The site on the flagellar protein FliT from Pseudomonas poses a problem of mixed chemistry. Its helices display aromatic and aliphatic side chains beside charged ones, so a binder must cover oily surface while accommodating groups that prefer water or an opposite charge. All structures and outcomes described here were computed, and none was measured in an experiment.

Target sequence: MSQAQVVESYERLLAQSRRMHECAAQGDWAEILLLKSQGLIDEETLRRQEAGVQLDEEHRRRKFELIKQILELEVEVRKCLADRQSHLGALILAGRLKRGQGKAYRPTATVRPLFKTVVRPEV

Starting binder sequence: SEKELEELKIEYALILLTLIQLVNRKSGKKIDAKMLKNAISRIMKPGDPEEIEKEVSKVIKEIEKIIK

The predicted pose of the binder on its target:
Amino acid sequence: MSQAQVVESYERLLAQSRRMHECAAQGDWAEILLLKSQGLIDEETLRRQEAGVQLDEEHRRRKFELIKQILELEVEVRKCLADRQSHLGALILAGRLKRGQGKAYRPTATVRPLFKTVVRPEV
Amino acid sequence: SEKELEELKIEYALILLTLIQLVNRKSGKKIDAKMLKNAISRIMKPGDPEEIEKEVSKVIKEIEKIIK
Repeated sequence: MSQAQVVESYERLLAQSRRMHECAAQGDWAEILLLKSQGLIDEETLRRQEAGVQLDEEHRRRKFELIKQILELEVEVRKCLADRQSHLGALILAGRLKRGQGKAYRPTATVRPLFKTVVRPEV
Repeated sequence: SEKELEELKIEYALILLTLIQLVNRKSGKKIDAKMLKNAISRIMKPGDPEEIEKEVSKVIKEIEKIIK
């Protein structure tokens, strides 16, 4: 894999992130799920493929710029998701990774209020 | 109700995918593609809300073990 191909792969990841951001603005969360699933696979594939590839200064700088843009878009999408859900979803991502314990901030206990539509009885 | 159940699945799946993404970036690669694909499939299966929540809890516990 060449250094040019590494940069091209990051450009594809950026395009996916831009698409997810558009979907978040439109509320198309099912499409975001598909894009994010593919993006995780693509990100892992790229990490493996770029191992051992040496980037010169030009390509390294470009890669950094692409990663910065990807991360900025991901922050925007996470903000949209958090606004849709209770604060507990964000706590799961930021701090509760080391625990699956008790009932204090279980994601399963708090997701139901996020829907606003009262259709599901508690039984 | 079918619509709400589908939305619940999508939201849980997005939360877990975001969690997995953050873990993989922070810790290198500790959650492989096979585990990821399996976790998503388990959450997206037909089932009532309690089954979905149970699967989500299981996946979270598996991730915690990997991080430790």

The binder had 68 residues in three helices, and the first made most of the contacts. Its I10, A13 and L14 lay against a nonpolar patch formed by the target's W29, A30, I32, L33 and L81. Binder E11 formed a salt bridge with target R84, while binder Q21 and R25 reached a charged cluster of K36, E43 and E74. Each design was made from the best design so far and compared with it.

The first design replaced E to Q at position 7 and E to D at position 64, and computed binding went down. Binder E7 had only grazed target R84, E64 had no lasting contact, and the variant could not be placed reliably. Such sparse contacts did not explain the loss.

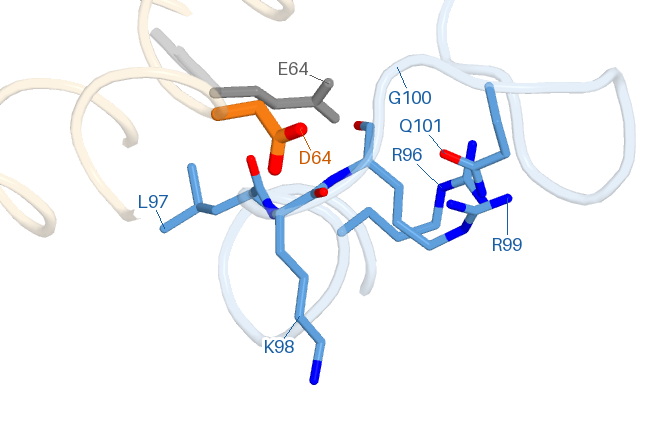
The E to D replacement at position 64, overlaid on the earlier pose near target R96 to Q101, with the old side chain gray, the new one orange and target residues blue. Each close-up shows one of several predicted models, with close polar atoms joined by dashes; the text counts only contacts that most of the models share.

With E to R at position 11, computed binding fell. The glutamate had paired with target R84 and hydrogen-bonded to Q85. Arginine would bring a positive charge up to R84, a plausible source of repulsion, although no dependable complex emerged to confirm it.

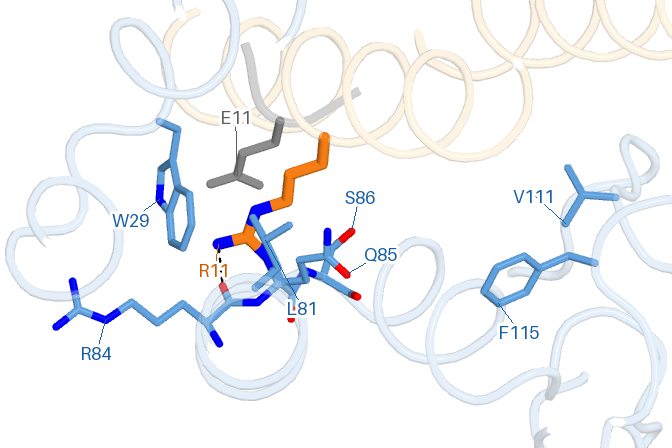
E to R at position 11, with target W29, L81, R84 and Q85.

Replacing I to F at position 10 lowered computed binding. Isoleucine had rested against target W29 and A30. The variant's placement was uncertain, but a rigid ring may have been too bulky there.

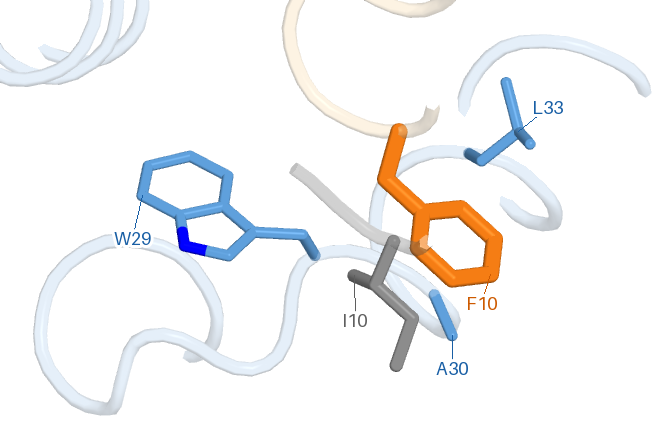
I to F at position 10, with target W29, A30 and L33.

The next design combined E to R at position 7, E to H at 11, L to M at 14 and I to A at 15, and computed binding declined. It removed both acids near target R84, altered the leucine in the nonpolar patch and shortened a residue that had brushed Q85. Without a trustworthy model, these effects could not be separated.

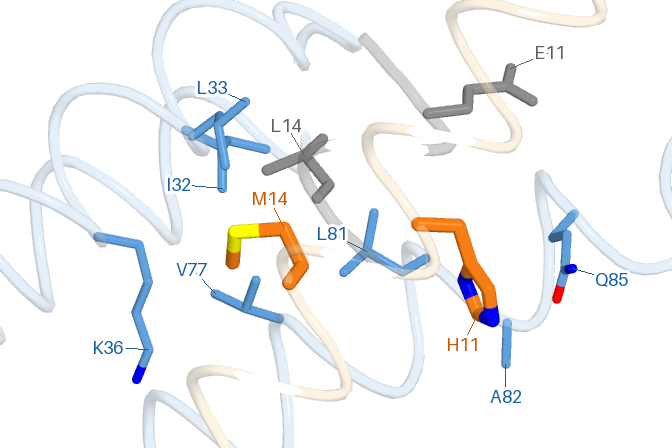
L to M at position 14 and E to H at 11, with target I32, L33, L81 and Q85.

Computed binding went down sharply with L to Y at position 19, Q to R at 21, E to Y at 64 and K to Y at 68. Of the original residues, only Q21 had engaged the target consistently, hydrogen-bonding to K36 and E74. Arginine might have repelled K36, but the binding mode was unresolved and the tyrosines could also have contributed.

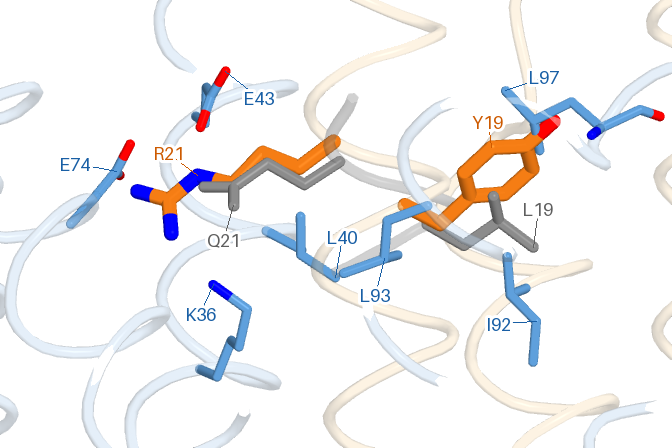
Q to R at position 21 and L to Y at 19, overlaid on the earlier pose near target K36, E43, E74 and L93.

A design with A to L at position 13, Q to E at 21, L to E at 36 and I to T at 63 also sent computed binding far down. Binder A13 had met target L33, binder Q21 and L36 had both touched target L40, and I63 had no regular partner. Crowding and added negative charge near the target's acids were possible causes, though no reliable structure was obtained.

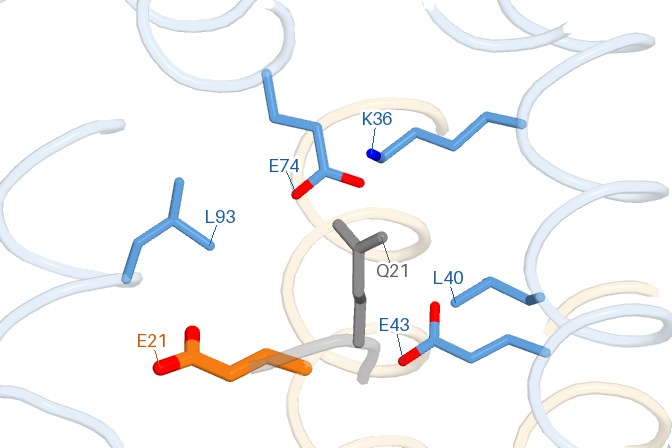
Q to E at position 21, overlaid on the earlier pose near target K36, L40, E43 and E74.

Replacing E to L at position 11 raised computed binding greatly. The salt bridge to target R84 was gone, but leucine reached W29, L81 and L88 while still touching R84. The binder settled differently, bringing its E4 and E7 against target L88 and letting its Y12 hydrogen-bond to Q85. Covering this largely oily surface was apparently worth more than an ion pair, which must compete with water. This became the best design so far.

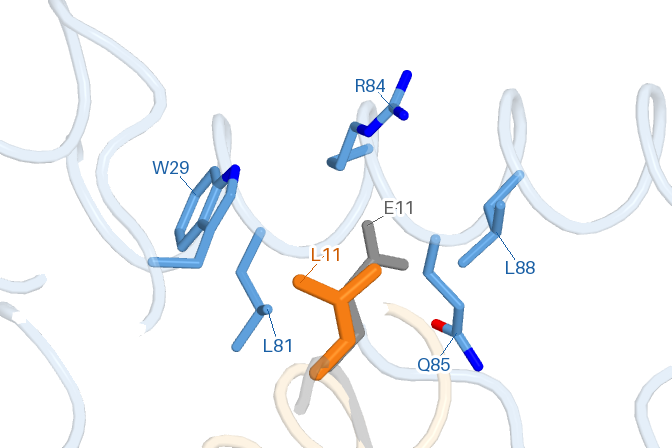
E to L at position 11, with the earlier binder overlaid on the variant's pose beside target W29, L81, R84 and L88.

Computed binding dropped after E to R at position 53. From the third helix, glutamate had hydrogen-bonded to target Y105 and the backbone of T108 and A109, whereas arginine only skimmed Y105. A carboxylate can accept hydrogen bonds from backbone NH groups and arginine cannot, which probably explained the weaker hold on this loop.

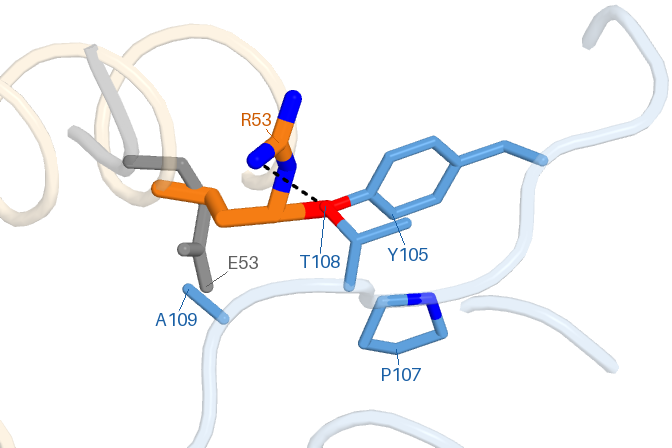
E to R at position 53, with target Y105, P107, T108 and A109.

Together, Y to F at position 12, L to F at 19, K to L at 26 and I to K at 60 caused a steep fall in computed binding. Binder position 12 lost its hydrogen bond to target Q85, and positions 19 and 60 both left target L114. In the altered arrangement, binder F12 met target R78 and L81, F19 met L71, and L26 met F64 and I67. These new contacts evidently did not compensate.

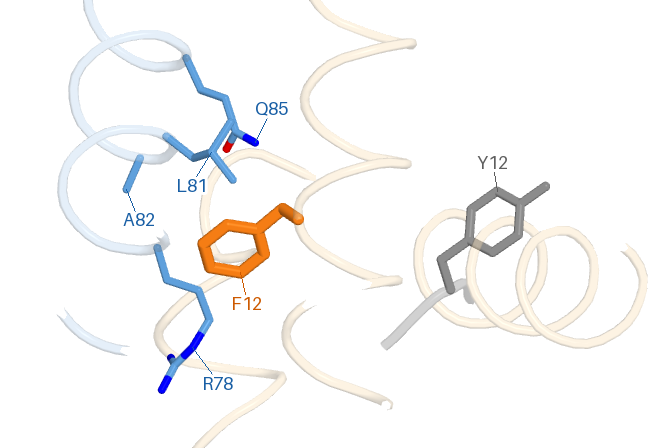
Y to F at position 12, with the earlier binder overlaid on the variant's pose beside target R78, L81 and Q85.

After P to L at position 49, computed binding stayed about level. Proline had touched target I92 and Y105, and leucine kept only Y105. Gains elsewhere, including binder E4 against I92, may have balanced the loss. The replacement was not kept.

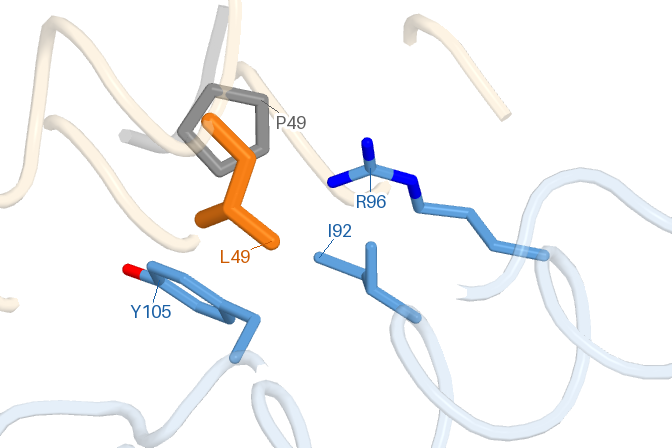
P to L at position 49, with target I92, R96 and Y105.

The single replacement L to R at position 14 drove computed binding far down. Leucine had nestled among target W29, I32, L33 and L81, and with arginine no credible complex was found. Burying a charge among these nonpolar side chains was the likely penalty.

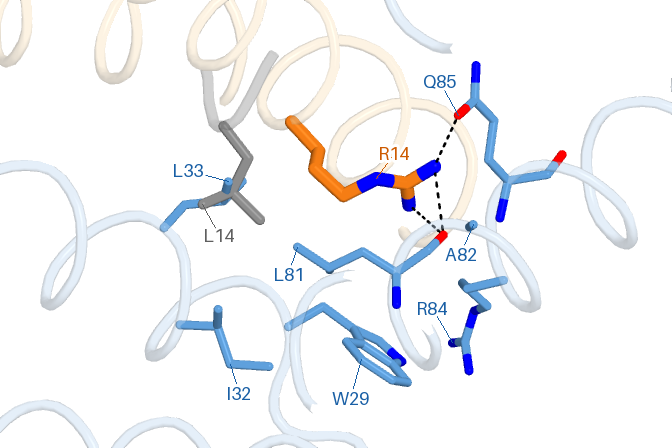
L to R at position 14, with target W29, I32, L33 and L81.

With L to W at position 8 and A to W at 13, computed binding decreased greatly. Binder W8 extended beyond target L88 to I92, Y105, R106 and P107, while W13 remained against L33. However, binder Y12 lost its hydrogen bond to Q85, and binder K30 approached the like-charged target R47. The large rings may have disturbed the fit, despite W8 touching more of the target.

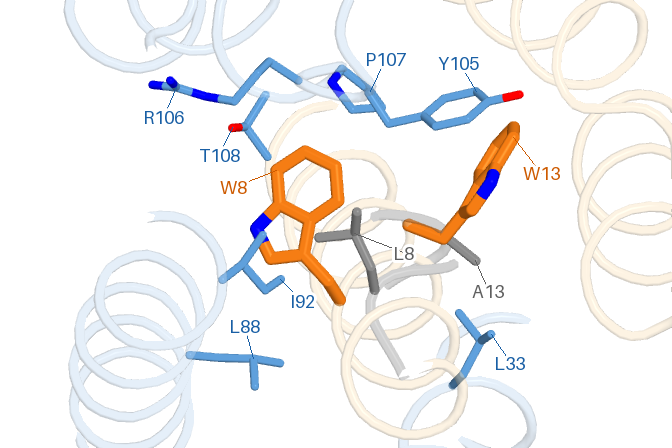
L to W at position 8 and A to W at 13, with target L33, L88, I92 and Y105.

Replacing P to Y at position 49 left computed binding essentially unchanged. Tyrosine retained target I92 and exchanged Y105 for L93 and R96. Like leucine, it seemed to trade one adequate set of contacts for another, and proline was retained.

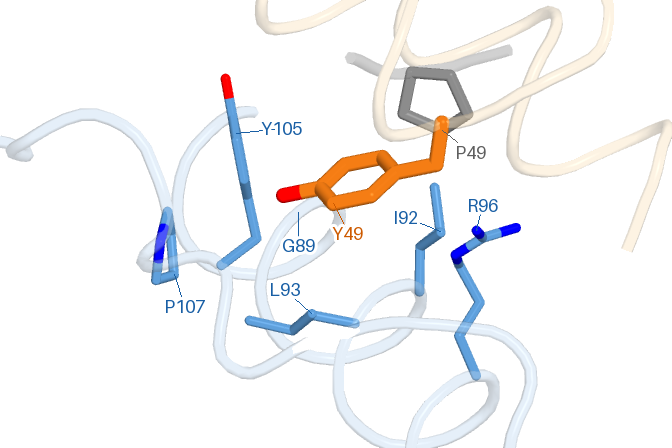
P to Y at position 49, with target I92, L93, R96 and Y105.

Computed binding went up with E to Q at position 4 and I to V at 40. Binder Q4 touched target I92 as well as L88, and binder Y12 gained a hydrogen bond to T108. Neither residue at position 40 made a persistent target contact. A neutral amide may have suited the two aliphatic neighbours better than a charge, although it was not tested alone. Both replacements were carried forward.

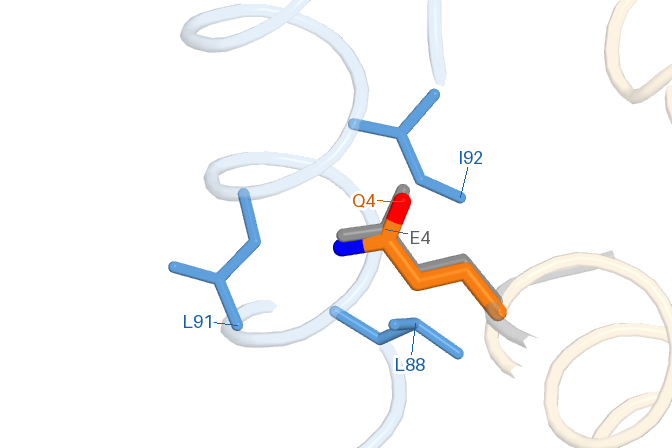
E to Q at position 4, with target L88, L91 and I92.

The combination of Y to T at position 12, L to V at 14, I to A at 15 and L to K at 19 brought computed binding down heavily. Binder T12 lost the hydrogen bonds to target Q85 and T108, and V14 fell short of W29. Binder A15 made only glancing contacts, and K19 gave up target L114 and F115. Together they probably stripped too much nonpolar surface from the interface.

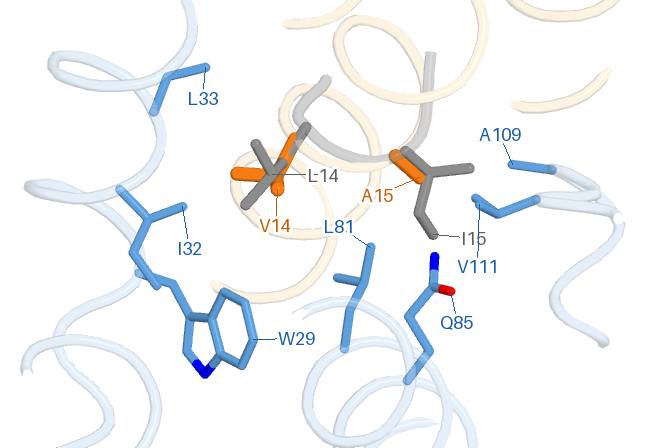
L to V at position 14 and I to A at 15, with target W29, L33, L81 and V111.

For L to I at position 14, I to T at 15, L to G at 36 and K to E at 65, computed binding rose. Binder I14 held target W29, I32, L33 and L81, while T15 kept V111 and F115 but released L81 and Q85. Binder G36 and E65 had no consistent partners. Elsewhere, binder I20 reached target L40, Q21 reached E43, and K26 hydrogen-bonded to the backbone of T117, although Y12 lost Q85. The helix may have seated better, but no single replacement could be credited, and all four were kept.

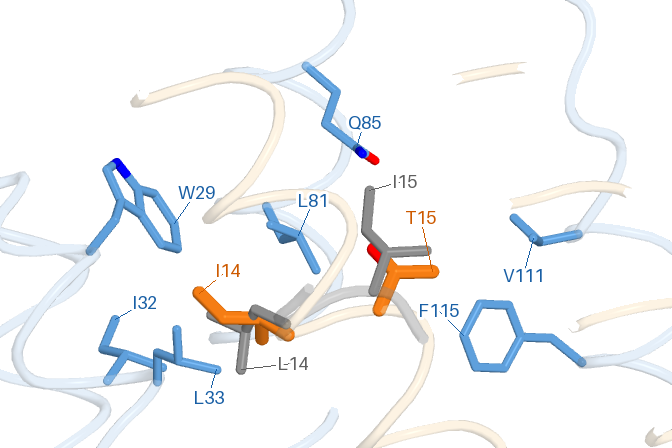
L to I at position 14 and I to T at 15, with target W29, I32, L33, L81, V111 and F115.

Computed binding went down markedly with E to K at position 7, L to A at 22, R to N at 25 and E to R at 50. Binder E7 had paired with target R84, R25 with E43 and E74, and E50 with R96. These salt bridges vanished, K7 faced the positive R84, and A22 no longer reached target F115 or V118. The binder also moved, and lost charge pairing and lost packing could both have contributed.

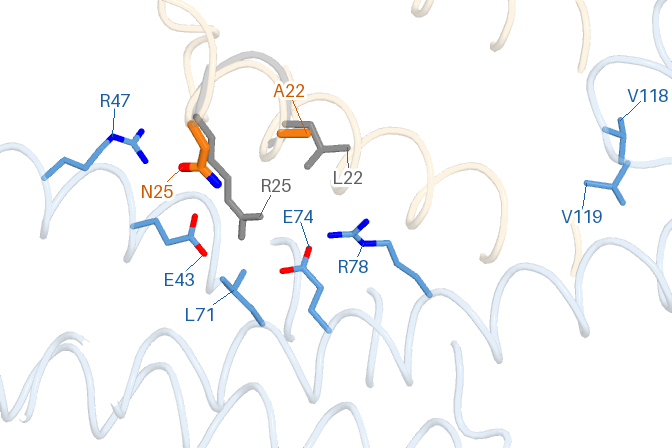
R to N at position 25 and L to A at 22, with target E43, R47, E74 and V118.

The best design overall therefore carried Q4, L11, I14, T15, G36, V40 and E65. Its computed binding was far above that of the start, and its interface was modelled with confidence.

Final binder sequence: SEKQLEELKILYAITLLTLIQLVNRKSGKKIDAKMGKNAVSRIMKPGDPEEIEKEVSKVIKEIEEIIK

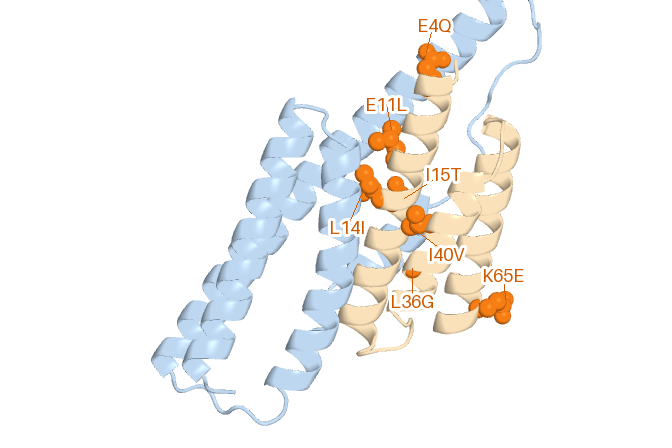
The final complex, with the target pale blue, the binder pale orange and the side chains that differ from the start as orange spheres.

For this target, the predictions favored an aliphatic core on the binder's first helix: isoleucine at 10, leucine at 11 and leucine or isoleucine at 14, against target W29, L33 and L81. Leucine at 11 was the only replacement shown to raise computed binding on its own. The predictions also favored an acid at binder position 53 for the target loop from Y105 to A109, while position 49 tolerated proline, leucine or tyrosine.

With less certainty, because these positions changed only in groups, they favored leucines at binder positions 19 and 22 against target L114, F115 and V118, and glutamine at 4 and 21. The same caution applied to acids at 7 and 50 facing target R84 and R96, and arginine at 25 facing E43 and E74. The choices to avoid, by these predictions, were arginine at 11, 14 or 53, phenylalanine at 10, paired tryptophans at 8 and 13, and shrinking several core side chains at once.